# Reading a nanobody interface on an archaeal ferredoxin-type protein

The starting design is a 126-residue nanobody that sits against its target mainly through its long CDR3 loop, with help from the neighboring framework. The target is a 4Fe-4S ferredoxin-type domain-containing protein from a Candidatus Methanomethylophilaceae archaeon, possibly just one domain of it.

Target sequence: MEYPEKRFRLTDEPVEDDDSCASVAGKRFRRCVGCVRCLTETPGRCVLKDGFPEISDRIMDSDVLEIRSEARGNGMSPTILKLSERLSNELQAFTELGGNDPRSKEDVRLRRIVIVMRGDVEDRESFESETLESLRMGPVEEVEFEYV

Starting nanobody: QVQLVESGGGSVQAGGSLRLSCAASGNTSSTSVYGWFRQAPGKEREGVAALRLIDGATYYADSVKGRFTVSLDNAKNTVYLQMNSLKPEDTALYYCAAIEMDYGGGGYFLFRKFYWGQGTQVTVSA

Predicted starting complex, target first:
């Protein structure tokens, strides 16, 4: 490896945000509202102005996204799930609009997602299959899972 | 499953109008959004207009705002795109889409599922 990967962490742990990490602890985000403005008005970018578009910009500017979540039932914690759903819809815009680079900004660096689950996931196979189906889209080539 | 059939395409001079129709059939009970998309030769598909069913909200690409209107006739299960003040740049194959907000097989993750029509051609001459 000739140069280091740029890694960005999205976590539900109550840690301070910095250049490589955003925590959702104690913050509020909307879930996807189904408006599809990311397919019409702002291709590839959610329009809801609650902090997620800025987090998404940082995600797309990284080589690897690490999602760290407490296990809740058979899936991610509620806020992480909301943001993951919104991210999935942005990634889908790349697929449905015919390119890995439909954004007006610049090159999208994101290629890999690593999901780190804390606690017990009752049905790992089902969780992994559904998550791959939702997040391995557009520029994302691989989704990997770790259980701690 | 949703099936979509577009109609109403054709040739028109710049400044003219056309109305596209999209007849939806099959199981539309899970449809959350109807959308219109277009693809010109040598270009990528782009979103044109969308209508969200729960509240009737409409959204448009900047290039068509004020000229195009999307609407739904629930009784006929038909989506329309009224296109006014047409420009040569509007020439494209126009597609209707039905979009579901769907949970995957495990029910953990919500994503959009698209059903596409086959398209109807619109040609706008100078």
């Amino acid at each position: 490896m000739e140069y280091p990967e740029k890694r960005f962490r999205l976590t539900d742990e109550p840690v301070e945000d910095d250049d490589s990490c955003a925590s959702v602890a104690g913050k509020r985000f909307r879930r996807c509202v189904g408006c599809v403005r990311c397919l019409t008005e702002t291709p590839g970018r959610c329009v809801l102005k609650d902090g997620f578009p800025e987090i998404s910009d940082r995600i797309m500017d990284s080589d690897v996204l690490e999602i760290r979540s407490e296990a809740r039932g058979n899936g991610m914690s509620p806020t992480i799930l909301k943001l993951s759903e919104r991210l999935s819809n942005e990634l889908q815009a790349f697929t449905e609009l015919g390119g890995n680079d439909p954004r007006s900004k610049e090159d999208v660096r994101l290629r890999r997602i690593v999901i780190v689950m804390r606690g017990d996931v009752e049905d790992r196979e089902s969780f992994e299959s559904e998550t791959l189906e939702s997040l391995r889209m557009g520029p994302v080539e691989e989704v990997e899972f770790e259980y701690v | 499953q949703v099936q979509l059939v577009e109609s109403g395409g054709g040739s028109v001079q710049a400044g003219g109008s056309l109305r596209l129709s999209c007849a939806a059939s099959g199981n539309t009970s899970s449809t959350s959004v109807y959308g219109w998309f277009r693809q010109a030769p040598g270009k990528e598909r782009e979103g044109v207009a969308a209508l969200r069913l729960i509240d009737g909200a409409t959204y448009y690409a900047d290039s068509v705002k004020g000229r195009f209107t999307v609407s739904l006739d629930n009784a006929k299960n038909t989506v329309y795109l009224q296109m006014n003040s047409l420009k040569p740049e509007d020439t494209a194959l126009y597609y209707c889409a039905a979009i579901e907000m769907d949970y995957g097989g495990g029910g953990y993750f919500l994503f959009r599922k698209f059903y596409w029509g086959q398209g109807t051609q619109v040609t706008v001459s100078a």

Every structure and binding effect described here is a computer prediction, not a measurement. Residues are numbered sequentially along each chain, not by an antibody scheme.

In CDR3, the binder's F109 nestles among target residues including L81, S84, E85, S134 and L135, while the loop's backbone hydrogen bonds to the target's E130 and E85. The binder's R112 hydrogen bonds to the target's N89 and Q92, and its F114 lies against L39, Q92 and E96. From the framework, F37 covers the target's L39 and L97, and W116 hydrogen bonds to its E96. The binder's V33 (CDR1) and Y59 (CDR2) meet the target's C35–R37 stretch.

All substitutions are in the binder. Each design is built from and compared with the running best, initially this starting sequence.

## 1. What do V33I, Y108S and R112T do together?

The design ranks worse. In CDR1, I33 touches the target's V36 just as valine did, so the visible losses are in CDR3. S108 gives up tyrosine's hydrogen bond to the target's N74 and only grazes the surface. T112 still reaches the target's N89 and Q92, but loses arginine's contact with L39 and its hydrogen bonds to Q92. Shorter side chains plausibly leave the loop less well anchored, though no single substitution can be blamed.

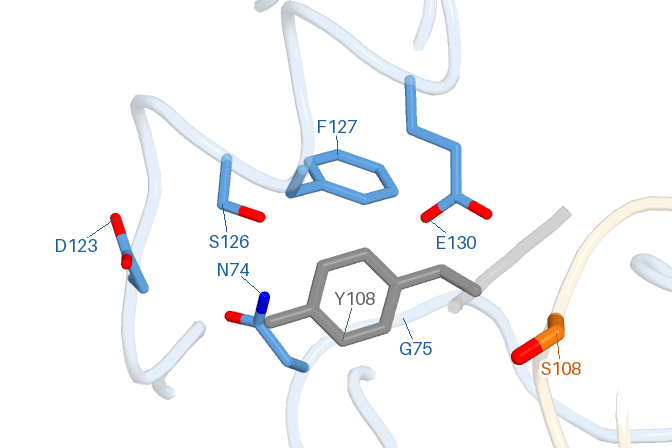
Y108S near the target's N74, F127 and E130, with the old side chain in gray, the new one in orange and target residues in blue. Here and below, any dashes link polar atoms that lie close in one sampled model; a bond that most other predictions lack is treated as absent in the text.

## 2. How does the combination of Y59S, L110E and F114K fare?

It ranks worse, and the nanobody shifts on the target. In CDR2, S59 trades contact with the target's C35 and R37 for a hydrogen bond to T40. In CDR3, E110 loses leucine's hold on the target's E85, perhaps because the two acids repel. K114 hydrogen bonds to the backbone of the target's Q92 but no longer covers L39. Replacing hydrophobic surface with polar groups may cost more than the new bonds repay.

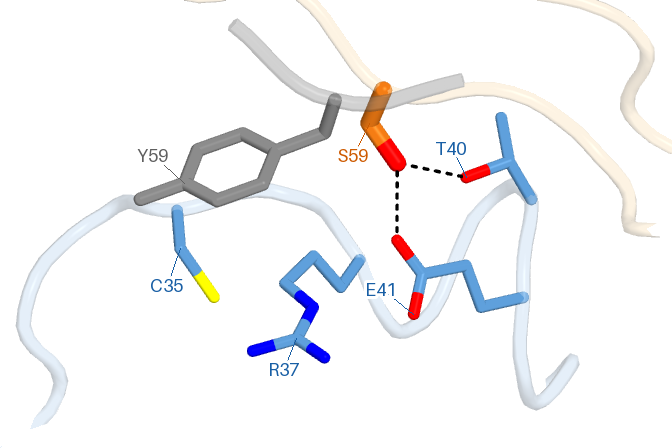
Y59S beside the target's C35, R37, T40 and E41.

## 3. What happens with F114R alone?

This design ranks far worse. Phenylalanine rested against the target's L39, Q92 and E96, whereas the arginine version cannot be placed reliably, leaving no new contacts to interpret. Arginine might look like a natural partner for the target's E96, but the likelier reading is that this spot needs a nonpolar side chain against L39.

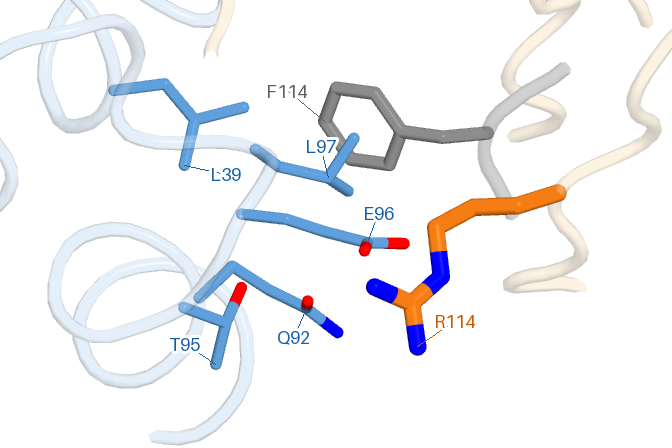
F114R with the target's L39, Q92, E96 and L97.

## 4. Does G104D change the ranking?

Yes, the design ranks worse. This CDR3 glycine made a backbone hydrogen bond to the target's E130, and aspartate finds no lasting partner. The binder's G106 and F109 also lose their backbone bonds to E130, although F111 gains contact with the target's E133. A negative charge may be unwelcome near such a glutamate-rich surface.

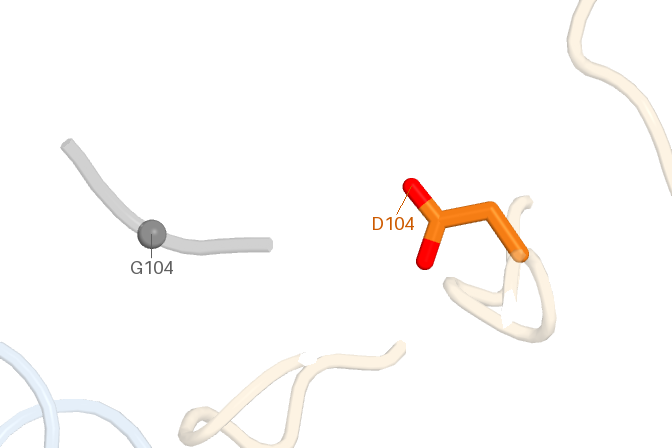
G104D, with the old binder laid onto the new pose and no target residue close enough to be drawn.

## 5. What does G106A do?

The ranking stays about the same. Alanine keeps the backbone hydrogen bond that this CDR3 glycine made to the target's E130. That bond needs no side chain, and the added methyl group seems to be tolerated without contributing. The starting design remains the running best.

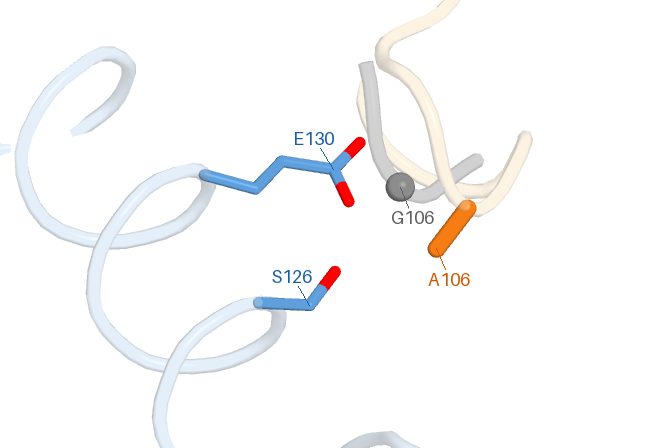
G106A next to the target's S126 and E130.

## 6. What is the effect of Y108T?

The design ranks roughly level with the running best. Tyrosine touched the target's N74, S126, F127 and E130, while threonine keeps only E130. Several backbone bonds to E130 disappear, but the binder's F109 gains the target's M76 and T131. Either those gains compensate, or the tyrosine matters less than its contacts suggest.

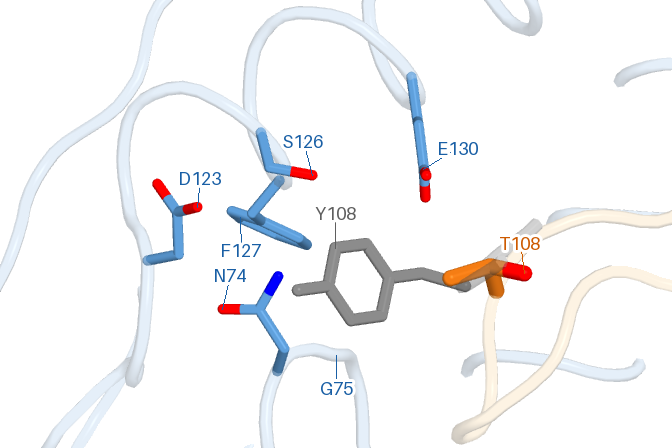
Y108T among the target's N74, S126, F127 and E130.

## 7. How does G104S compare?

It ranks better and becomes the running best. The contacts do not explain why: serine makes no persistent contact, glycine's bond to the target's E130 is gone, and the binder's F109 loses some partners too. One possibility is that serine restrains a flexible loop without the charge that aspartate brought.

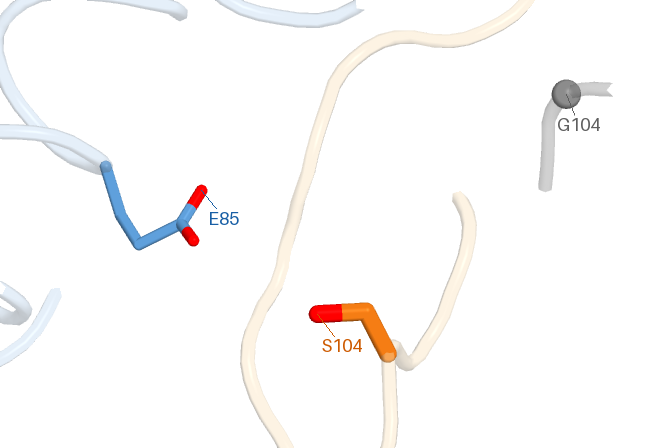
G104S near the target's E85, with the old binder laid onto the new pose.

## 8. What comes of G106L, F109H and L110M?

Together they rank worse. CDR3 is modelled differently in the running best for this comparison, with G106 bonded to the target's R31 and F109 against the target's V33 and G34, so the loop's placement is uncertain. After the substitutions, L106 lies against the target's N74 and E130, H109 against L81 and E85, and M110 keeps E85 while adding C32. The binder's W116 loses its hydrogen bond to the target's E96. That loss, or the more polar histidine, could be responsible, but this design cannot separate the causes.

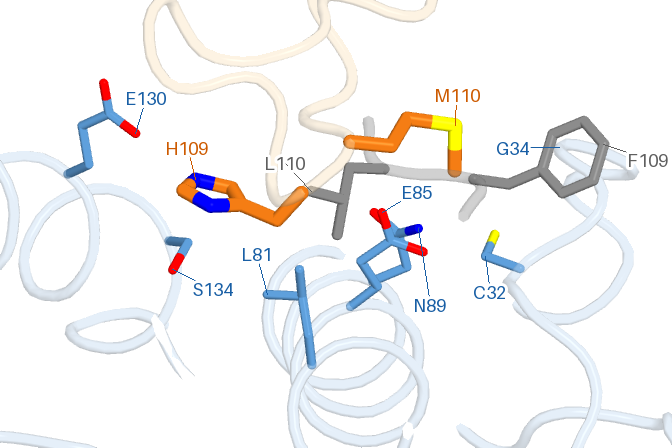
F109H and L110M with the target's C32, L81, E85 and N89, the old binder laid onto the new pose.

## 9. Where do A50Q, Y59W and L110T leave the design?

It ranks far worse, with an altered pose. In CDR2, A50 had hardly reached the target, and glutamine adds hydrogen bonds to T40 and the C35 backbone. W59 lies on the target's T40 and E41 instead of C35 and R37. T110 loses the target's E85, and the binder's F37 slips off L97. Enlarging two CDR2 side chains may push the nanobody out of position, though the change at 110 could also contribute.

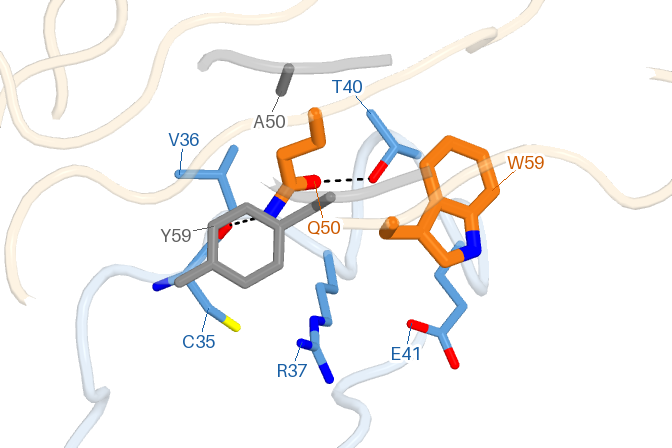
Y59W and A50Q alongside the target's C35, R37, T40 and E41.

## 10. And Y59N on its own?

This one ranks better, and N59 joins S104 in the running best. Tyrosine simply leaned on the target's C35 and R37. Asparagine keeps R37, adds E41, and hydrogen bonds to both T40 and the C35 backbone. Its compact amide can donate and accept hydrogen bonds, which appears to suit this polar patch. Serine reached only T40 and tryptophan made neither bond, although both came with other substitutions.

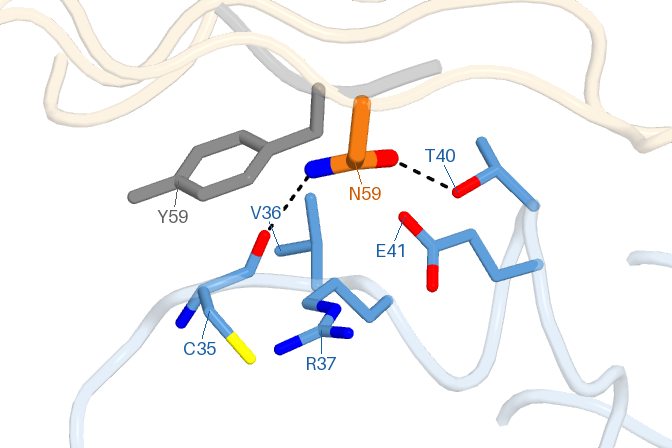
Y59N with the target's C35, V36, R37, T40 and E41.

## 11. What does R52V change?

It makes little difference to the ranking. In CDR2, arginine's hydrogen bond to the backbone of the target's V33 gives way to valine's nonpolar contact with C35. The framework also picks up hydrogen bonds, including one from the binder's R45 backbone to the target's L97. The exchange looks about even, and R52 stays.

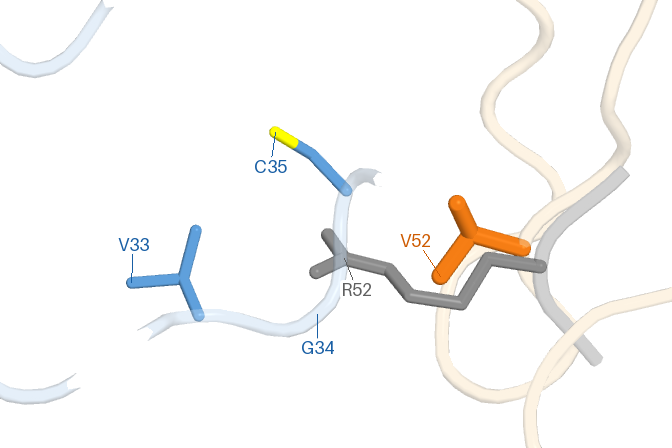
R52V next to the target's V33, G34 and C35.

## 12. How does M101F rank?

It ranks about the same. This CDR3 methionine touches the target's G34, and phenylalanine touches both G34 and V36. The site evidently has room for a ring, but the extra contact brings no predicted advantage, so M101 is retained.

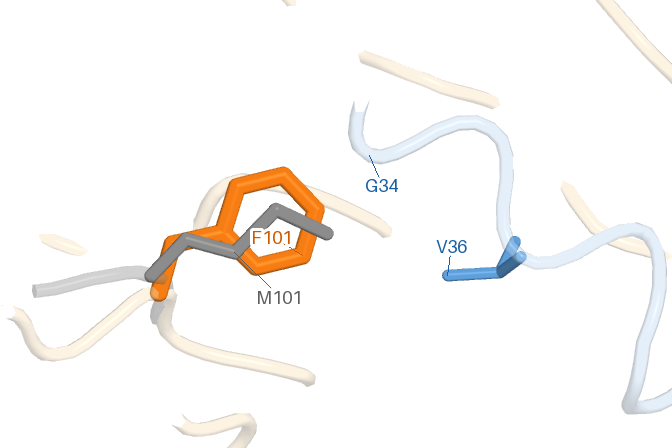
M101F by the target's G34 and V36.

## 13. What follows from Y108V?

The ranking hardly moves. Tyrosine here lies against the target's G75, F127 and E130, whereas valine only brushes L81 and E85. As with threonine, removing the ring costs little, suggesting that the interface does not depend on it. The running best keeps Y108.

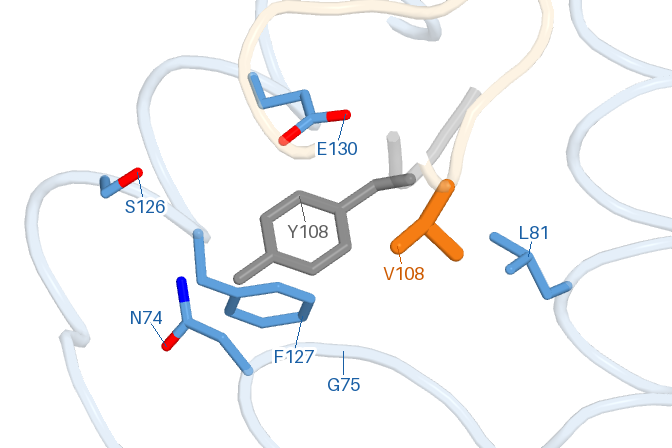
Y108V with the target's G75, L81, F127 and E130.

## 14. What do V33N, Y103R and F114M add up to?

The design ranks better, and all three are carried forward. The binder's N33 keeps contact with the target's V36 and adds a hydrogen bond to the G34 backbone. In CDR3, R103 gives up tyrosine's hydrogen bond to the target's R31 and forms a salt bridge with E85, despite sitting near R31's like charge. M114 loses the target's Q92 but keeps L39 and E96, preserving the nonpolar contact that lysine lacked. Each change is chemically plausible, but the gain belongs to the set.

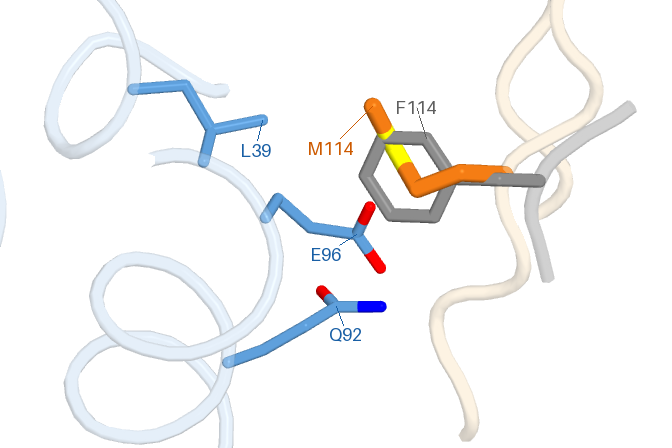
F114M against the target's L39, Q92 and E96.

## 15. What about Y108L?

There is no clear change in rank, so tyrosine stays. In the running best it touches the target's N74 and G75 and hydrogen bonds to the N74 backbone. Leucine instead lies against the target's F127 and E130, with a backbone bond to E130. Either arrangement seems to serve equally well.

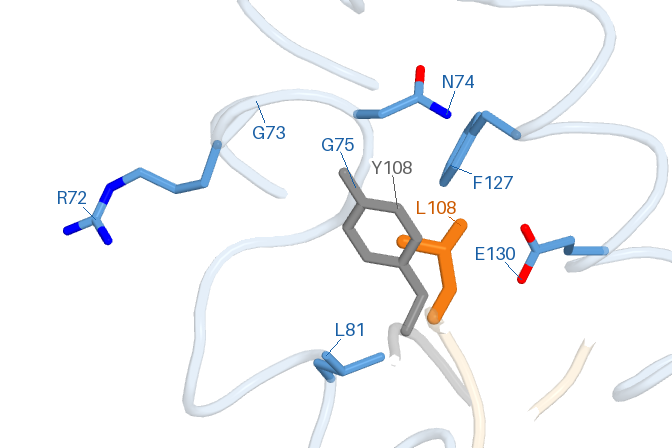
Y108L amid the target's N74, G75, F127 and E130.

## What this target wants

The best design overall is design 14, carrying V33N, Y59N, Y103R, G104S and F114M. It ranks far better than the start, and its interface is predicted with confidence.

Final nanobody: QVQLVESGGGSVQAGGSLRLSCAASGNTSSTSNYGWFRQAPGKEREGVAALRLIDGATNYADSVKGRFTVSLDNAKNTVYLQMNSLKPEDTALYYCAAIEMDRSGGGYFLFRKMYWGQGTQVTVSA

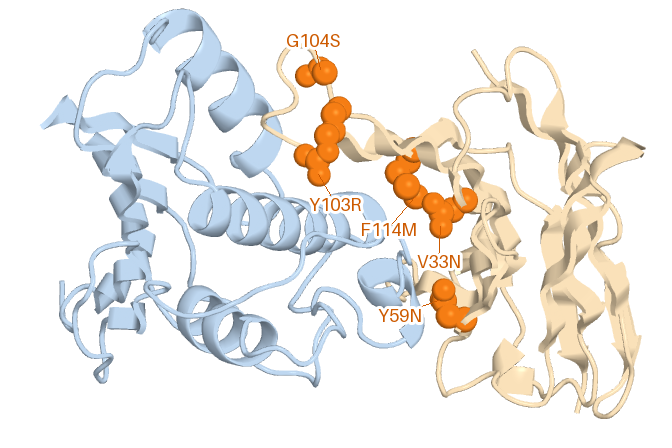
The whole final complex, with the target in pale blue, the binder in pale orange and side chains that differ from the start as orange spheres.

The predictions favor a nonpolar core. The binder's F37 and a phenylalanine or methionine at 114 cover the target's L39, while F109 sits among the target's M76, L81 and L135 and L110 rests on E85. The binder's R112 anchors the loop to the target's N89 and Q92, and W116 engages E96. Designs that changed 109, 110 or 112 all ranked worse, although always with other substitutions present.

Around that core, the models favor well-placed polar groups. Asparagine at binder position 59, which bonds to the target's C35 and T40, and serine at 104 each help alone. Asparagine at 33, facing the target's G34, and arginine at 103, facing E85, are supported only as part of a set. Binder positions 52, 101, 106 and 108 tolerate the single substitutions tried without gaining from them.

The predictions argue against arginine at 114 and aspartate at 104, and less directly against lysine at 114, polar residues at 110 and added bulk at 50 and 59. They favor new hydrogen bonds that leave the nonpolar contacts and the overall pose intact.